Designing a minibinder against dihydrofolate reductase

The target is dihydrofolate reductase from Salinivirgaceae.

Target sequence: MKQKAEIAMIVAADQADGIGEDNNLPWHISADLKRFKALTTGHTIVMGRKTWESLPKKPLPNRKNVVLTRNSNFNAAGATVIHDPEELQNIAKNHDKIFIIGGAEIYRIFYPKARYLYLTRIKDRFECDTYLDFYNPKHWQTTYESNTLTDEKTNMEYQFINLKKKP

Starting binder sequence: ESFIAAYFKNLGKMFEESDRLASEIIEEAKKGKVPDSFSEEEIEEILDILEDFELLVDDEPYSDDDINILIKLAEAKR

Co-folded model of the target and the binder:
Amino acid sequence: MKQKAEIAMIVAADQADGIGEDNNLPWHISADLKRFKALTTGHTIVMGRKTWESLPKKPLPNRKNVVLTRNSNFNAAGATVIHDPEELQNIAKNHDKIFIIGGAEIYRIFYPKARYLYLTRIKDRFECDTYLDFYNPKHWQTTYESNTLTDEKTNMEYQFINLKKKP
Amino acid sequence: ESFIAAYFKNLGKMFEESDRLASEIIEEAKKGKVPDSFSEEEIEEILDILEDFELLVDDEPYSDDDINILIKLAEAKR
Repeated sequence: MKQKAEIAMIVAADQADGIGEDNNLPWHISADLKRFKALTTGHTIVMGRKTWESLPKKPLPNRKNVVLTRNSNFNAAGATVIHDPEELQNIAKNHDKIFIIGGAEIYRIFYPKARYLYLTRIKDRFECDTYLDFYNPKHWQTTYESNTLTDEKTNMEYQFINLKKKP
Repeated sequence: ESFIAAYFKNLGKMFEESDRLASEIIEEAKKGKVPDSFSEEEIEEILDILEDFELLVDDEPYSDDDINILIKLAEAKR
């Protein structure tokens, strides 16, 4: 029997579970980028069109890039384009971990199937227009929790929290 | 737009500016000129952005010698 790849979500959220605001980033935390790279390198990453278009280099190297979009004519050189979440099982290699990296609709689609959640908790509140409104902490067991960390350039406080779906 | 998408766009913009400034500073330093228009903090910010971009995209646009030029200039301004 073929083992399925496991789905993980990787997301940064403020204290109100905000995950985005229109055309603005309230922080830049190099440690979060290092964590993102360390977790995702060698694995598959799955994103929506807007996240793909935001990448400063396409594809992100050393990761299989997958774009999920309803646009049947969408072309993403360097990525595998899928139009149905179920196609993902045919793309990921056995024993691979699949990282859902956003945006909000992509998180919502994969949240019911996610086995792992890699959360960066930003210890502040921003005026967000997008939230993890489907996230229920009771679904998850904490497996790792960092101390509260401070970004020296911005004085932003944050915490890395790894979670596993409860049985 | 999610924070991750905004982060990637912002890093891309910051890299384009930092790349331009780093190239200018390194070129002038190699001609024996000491760029006085940049503070220690500005040079350190350039270095941090270059490092973050290189980390994300696994690309090293500057040699170790060129990076050392920037490091030494920042140190000299302390």

Every structure and outcome here is a computed prediction, and no affinity has been measured.

1. Our first candidate combines F3M, K9P, F53Y and L55P, and predicted affinity falls sharply, so the starting design remains the baseline. In that baseline, the binder's F3 rests against the target's I19, L25 and W27, F53 touches target P56, and K9 and L55 form backbone hydrogen bonds with target S54 and K37. The candidate has no reliable bound structure. Proline lacks an amide hydrogen and tends to break helices, so placing one in each interface helix is a plausible cause, though we cannot separate the mutations.

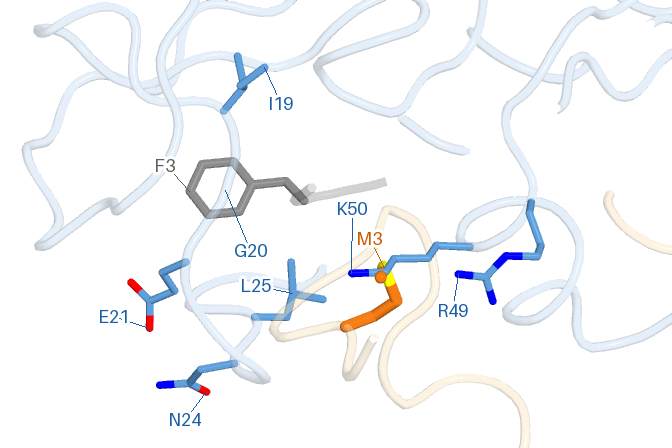
F3M is laid onto the earlier pose near target I19, G20 and L25, with the old side chain gray, the new one orange and target residues blue. In every panel, a dashed line is a polar contact in that particular model; the description keeps to bonds found in a majority of the models.

2. D58G, in the loop after the binder's second helix, is predicted to be neutral, and the baseline stays. The aspartate forms a salt bridge with target K37, hydrogen-bonds to N62 and touches P61, whereas glycine only grazes K37. These interactions look useful, yet they seem to be dispensable.

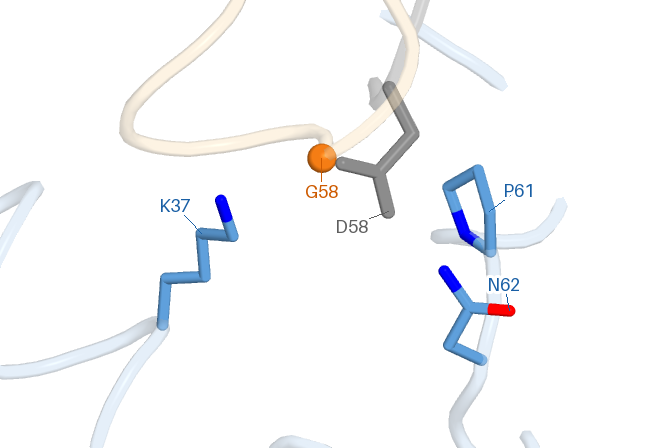
D58G is shown with target K37, P61 and N62.

3. With F3Y, predicted affinity is essentially unchanged, and we keep phenylalanine. Tyrosine in the binder's first helix preserves the backbone hydrogen bond to target I19 and the contacts with I19, G20, L25, W27 and C128, while adding P26. This site apparently accommodates a hydroxyl without rewarding it.

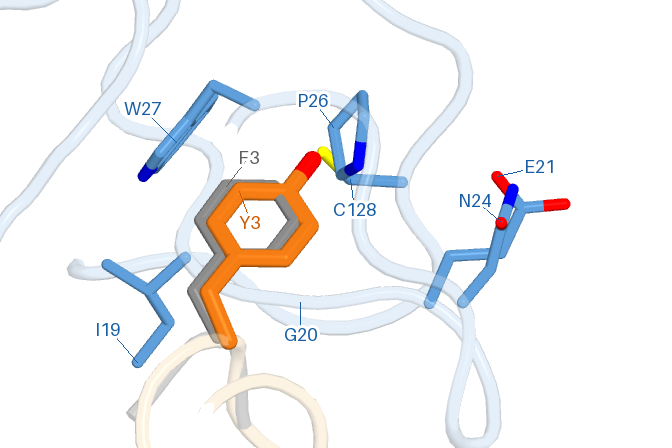
F3Y is shown with target I19, G20, P26, W27 and C128.

4. The L56Q candidate is expected to be a weaker binder and is set aside. Leucine, in the second helix, sits among the target's L33, F36, P56 and L60. Glutamine keeps the backbone hydrogen bond to target R63 and adds a bond to the L33 backbone, but gives up the hydrophobic packing. A polar amide is probably a poor exchange in such greasy surroundings.

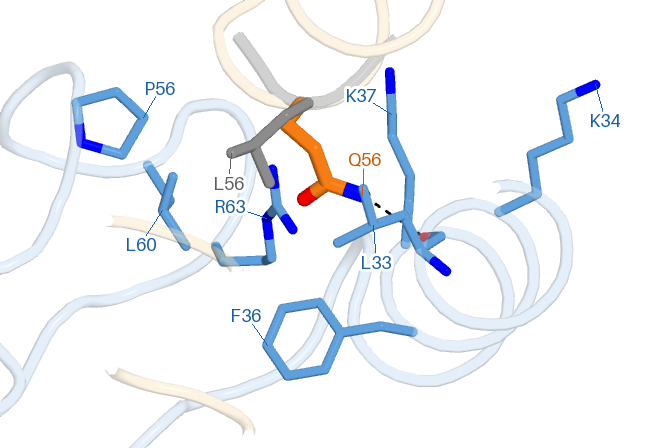
L56Q is shown with target L33, F36, P56, L60 and R63.

5. K9Y is predicted to be deleterious, so lysine stays. The binder's K9 makes a backbone hydrogen bond with target S54, while tyrosine reaches to target E21 and P26, and the whole pose shifts. Binder F8 and G12 now bond to S54, but E1 and F3 lose their backbone bonds to target E21 and I19. The ring may win its new contacts by pulling the first helix out of position.

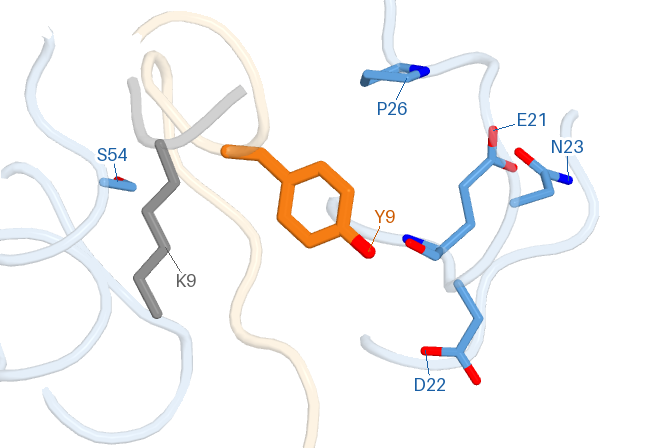
K9Y is shown near target E21, P26 and S54, with the old binder laid onto the new pose.

6. Next come I4R, A6V, F8K and L55Q together, and predicted affinity falls steeply, leaving the baseline in place. Originally, binder I4 and F8 both touch target F36, A6 touches target L25, and the binder's L55 lies along target L33, K34 and K37. No dependable pose emerges for the candidate. Putting charged and polar groups on this largely hydrophobic face is a likely problem, but no single mutation can take the blame.

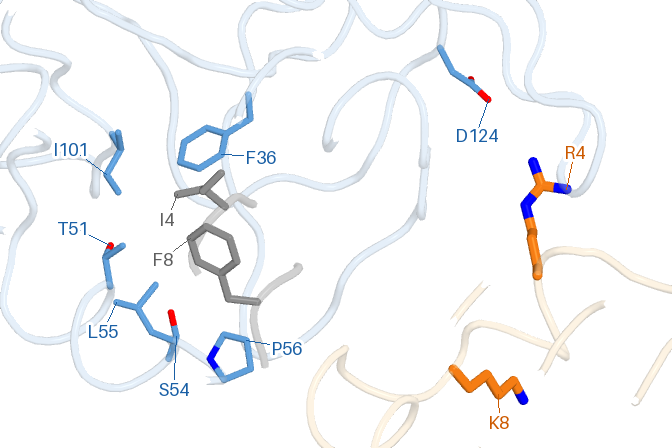
F8K and I4R are laid onto the earlier pose near target F36, S54, L55 and I101.

7. Combining F3W, D52K, F53Y and L56I gives what is expected to be a weaker binder, and none is kept. Tryptophan reaches further, to target A13, D14 and F126, and Y53 still touches target P56. However, K52 loses the aspartate's hydrogen bonds to target H28 and S30, and I56 no longer reaches target P56 or L60. Those losses could outweigh whatever the larger ring offers.

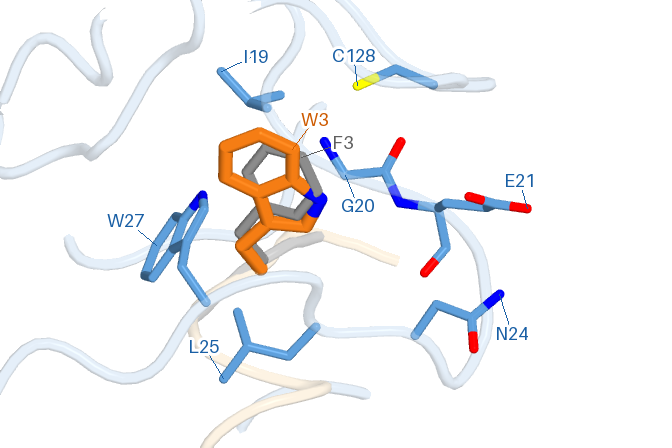
F3W is shown with target I19, G20, L25, W27 and C128.

8. Predicted affinity falls with L56F, so we retain leucine. Phenylalanine meets the same target residues, L33, F36, P56 and L60, and keeps the backbone bond to R63. Elsewhere, binder F8 loses target F36, and D48 loses its salt bridge with target K153. Perhaps the bulkier ring displaces its neighbors. Taken with glutamine, this suggests that position 56 depends on shape as well as hydrophobicity.

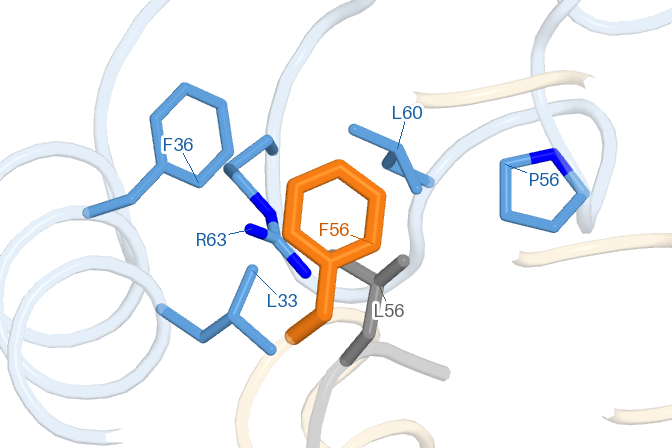
L56F is shown with target L33, F36, P56, L60 and R63.

9. V57T is predicted to be beneficial and becomes the baseline. At the end of the second helix, valine and threonine both lie against target K57. Binder F8 gains target T51 and D59 gains target K57, while L56 loses target F36. Threonine keeps valine's branched shape and adds a hydroxyl, which may suit a position beside lysine, but the contacts offer no clear explanation.

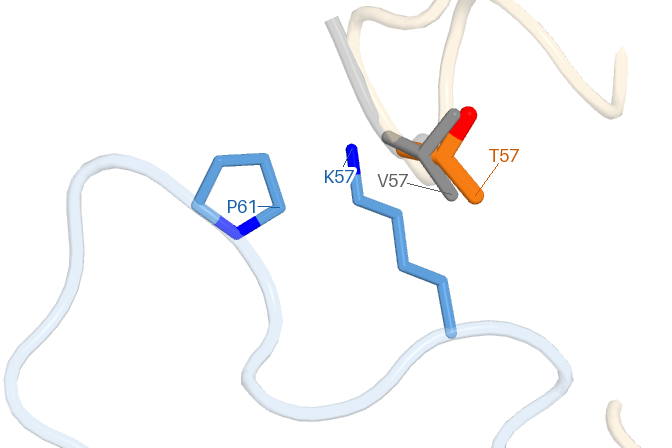
V57T is shown with target K57 and P61.

10. E1W, Y7K, E51Q and F53H are together predicted to be deleterious, and the baseline holds. Tryptophan adds contacts with target E21 and D22, and position 51 has no stable contact either way. K7 trades the tyrosine's packing against target H28 and L33 for a salt bridge with D32, while H53 only brushes target P56. Reduced packing at binder positions 7 and 53 could be responsible, though neither change is isolated here.

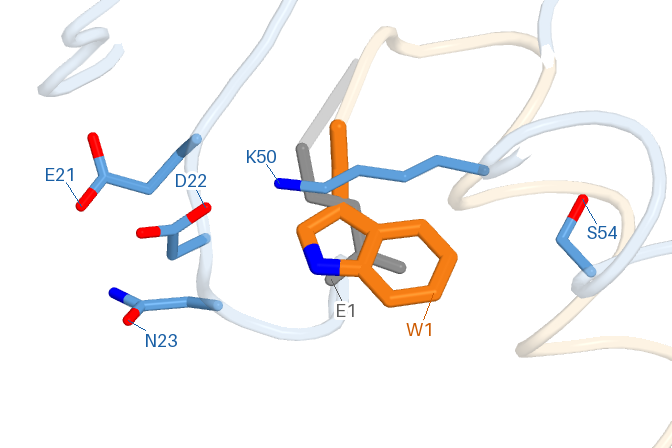
E1W is shown with target E21, D22 and N23.

11. With I4Y, predicted affinity rises, and the mutation joins V57T in the baseline. The isoleucine in the first helix makes only glancing contact with target I101 and Y107. Tyrosine reaches the target's I10, V11, A12 and F36 and hydrogen-bonds to D32. It appears to fill an underused pocket, with a ring for the nonpolar walls and a hydroxyl for the carboxylate. The gain comes even though binder D52 and L56 lose hydrogen bonds to target H28 and R63.

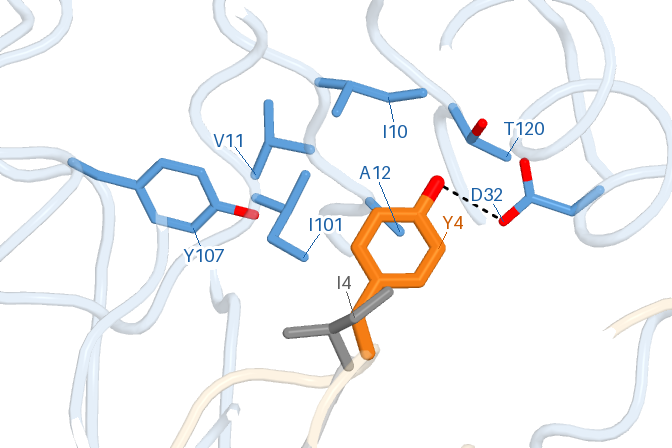
I4Y is shown with target I10, V11, A12 and D32.

12. The Y7R candidate is expected to be a weaker binder, so tyrosine remains. Arginine keeps target H28, adds W27 and forms a salt bridge with D32, but both it and binder L56 lose contact with target L33. As with lysine earlier, pairing with D32 brings no overall gain. Stripping water from a charge may be too costly here, particularly when binder Y4 already engages that aspartate.

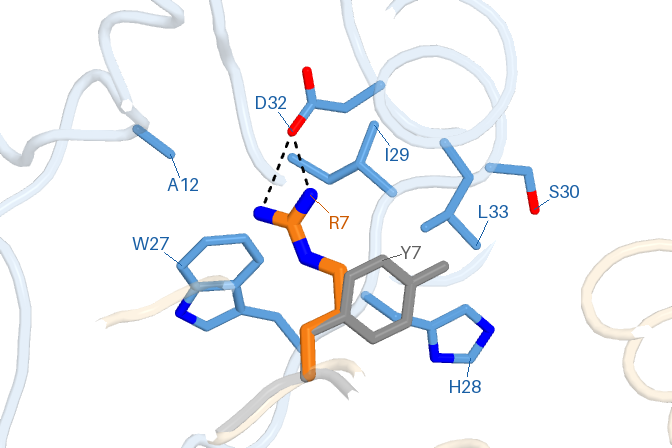
Y7R is shown with target W27, H28, D32 and L33.

13. D52V is predicted to be deleterious and is not carried forward. In this baseline, the aspartate in the second helix hydrogen-bonds to target S30, touches L33 and forms a salt bridge with K153. Valine can make neither polar interaction and scarcely reaches S30 or L33. Together with the earlier candidate containing D52K, this suggests that the spot prefers an acidic hydrogen-bond acceptor.

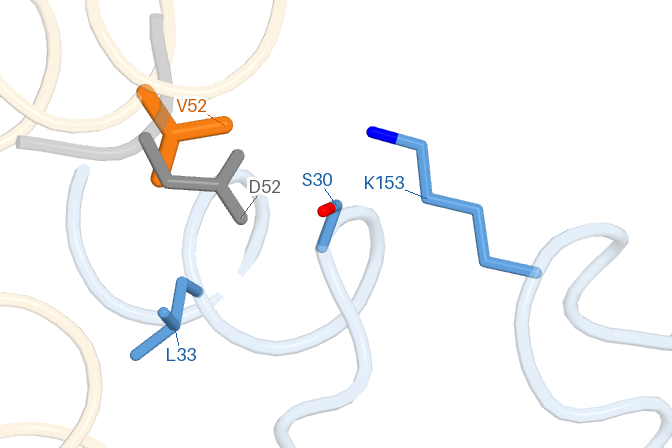
D52V is shown with target S30, L33 and K153.

14. A6M leaves predicted affinity about level, and the baseline is unchanged. Alanine in the first helix touches target L25, and methionine extends to E21 as well, while binder N10 gains a hydrogen bond to the L25 backbone. There seems to be room for a longer side chain, but little reward for this one.

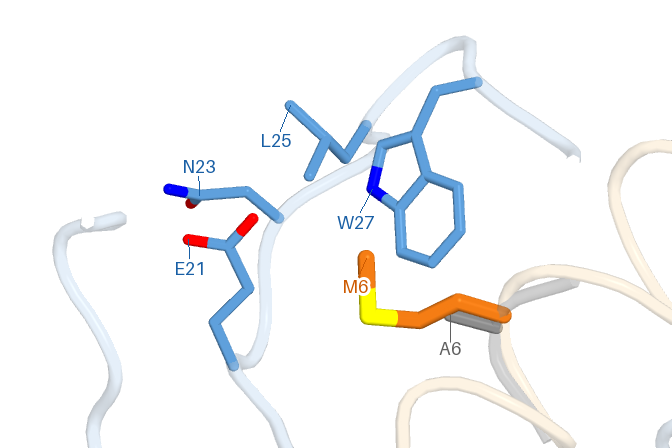
A6M is shown with target E21, N23, L25 and W27.

15. E1M is predicted to be neutral, so we keep glutamate. Either residue at the binder's N-terminus forms a backbone hydrogen bond with target E21. Because that bond uses only main-chain atoms, it makes sense that the side chain matters little.

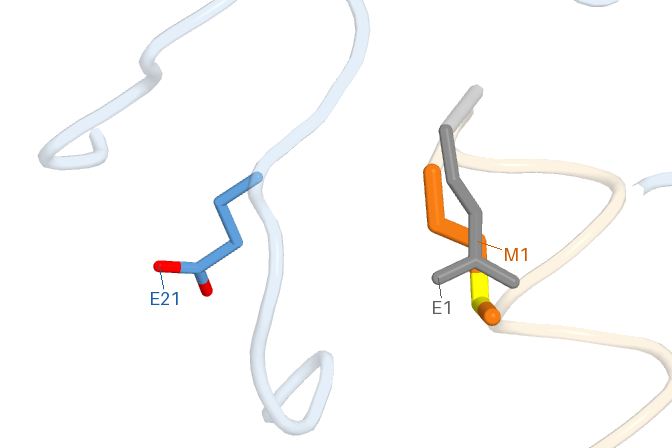
E1M is shown with target E21.

16. Now E1M, A6L, Y7M and V34I arrive together, predicted affinity rises, and all four enter the baseline. M1 keeps the backbone bond to target E21, L6 only skims target E21, N23 and W27, and loop residue 34 makes no lasting contact before or after. M7 retains target H28 and L33 and adds W27. Binder N10 gains hydrogen bonds to the backbone of target L25 and W27, plus contact with P26. A flexible, uncharged methionine may help the helix settle against this loop, but only E1M has been tested alone, so the credit belongs to the group.

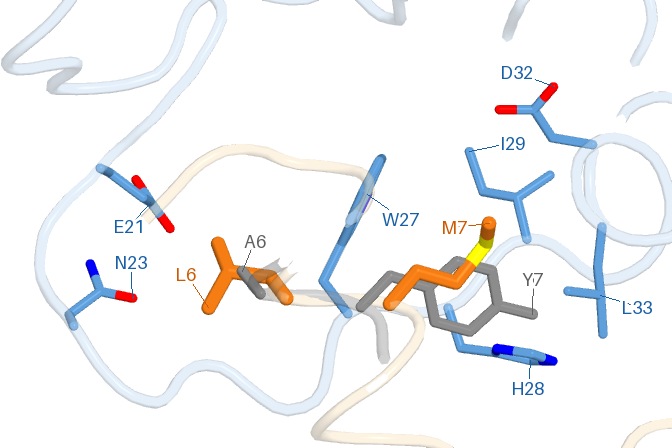
Y7M and A6L are shown with target E21, N23, W27, H28 and L33.

17. For L55Q, predicted affinity falls, and leucine stays. The binder's L55 lies against target L33, K34 and K37, and its backbone hydrogen-bonds to K37. Glutamine retains only K34, and binder M7 also loses target L33. Lysines have long nonpolar stems, so this patch probably suits leucine better than its charges would suggest.

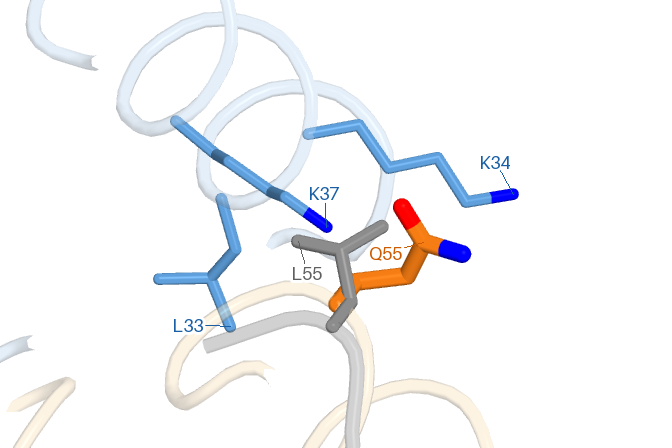
L55Q is shown with target L33, K34 and K37.

The best design overall is candidate 16, which carries E1M, I4Y, A6L, Y7M, V34I and V57T. It is expected to be a much stronger binder than the starting design, and its interface is modelled with confidence.

Final binder sequence: MSFYALMFKNLGKMFEESDRLASEIIEEAKKGKIPDSFSEEEIEEILDILEDFELLTDDEPYSDDDINILIKLAEAKR

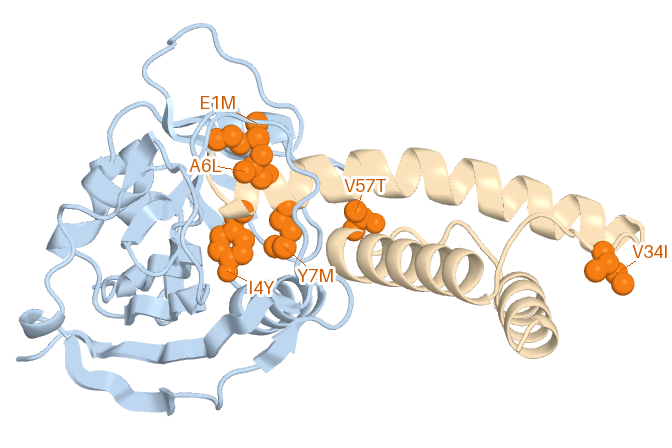
The final complex is shown with the target pale blue, the binder pale orange and the side chains that differ from the start as orange spheres.

So what does this target want? On the binder's first helix, the predictions favor phenylalanine or tyrosine at position 3, beside target I19 and W27, and tyrosine at 4, filling the pocket by target I10, V11 and F36 while bonding to D32. They lean toward an uncharged packing residue at 7, against target H28 and L33. Binder F8 covers target F36 and L55, although it is never varied alone, and the backbone at positions 1, 3, 5 and 9 bonds to target E21, I19 and S54.

On the second helix, the predictions favor aspartate at 52, near target H28 and S30, leucines at 55 and 56, over the patch around target L33, and threonine at 57, beside target K57. Binder positions 1, 6 and 58 appear more forgiving.

The predictions argue against a positive charge at binder position 7, tyrosine at 9, valine at 52, glutamine at 55 or 56, and phenylalanine at 56. On evidence from combined mutations only, they also discourage prolines in the helices and positive charges at 4 and 8. Throughout, they favor side chains that match their site in shape and polarity over those that merely add a contact.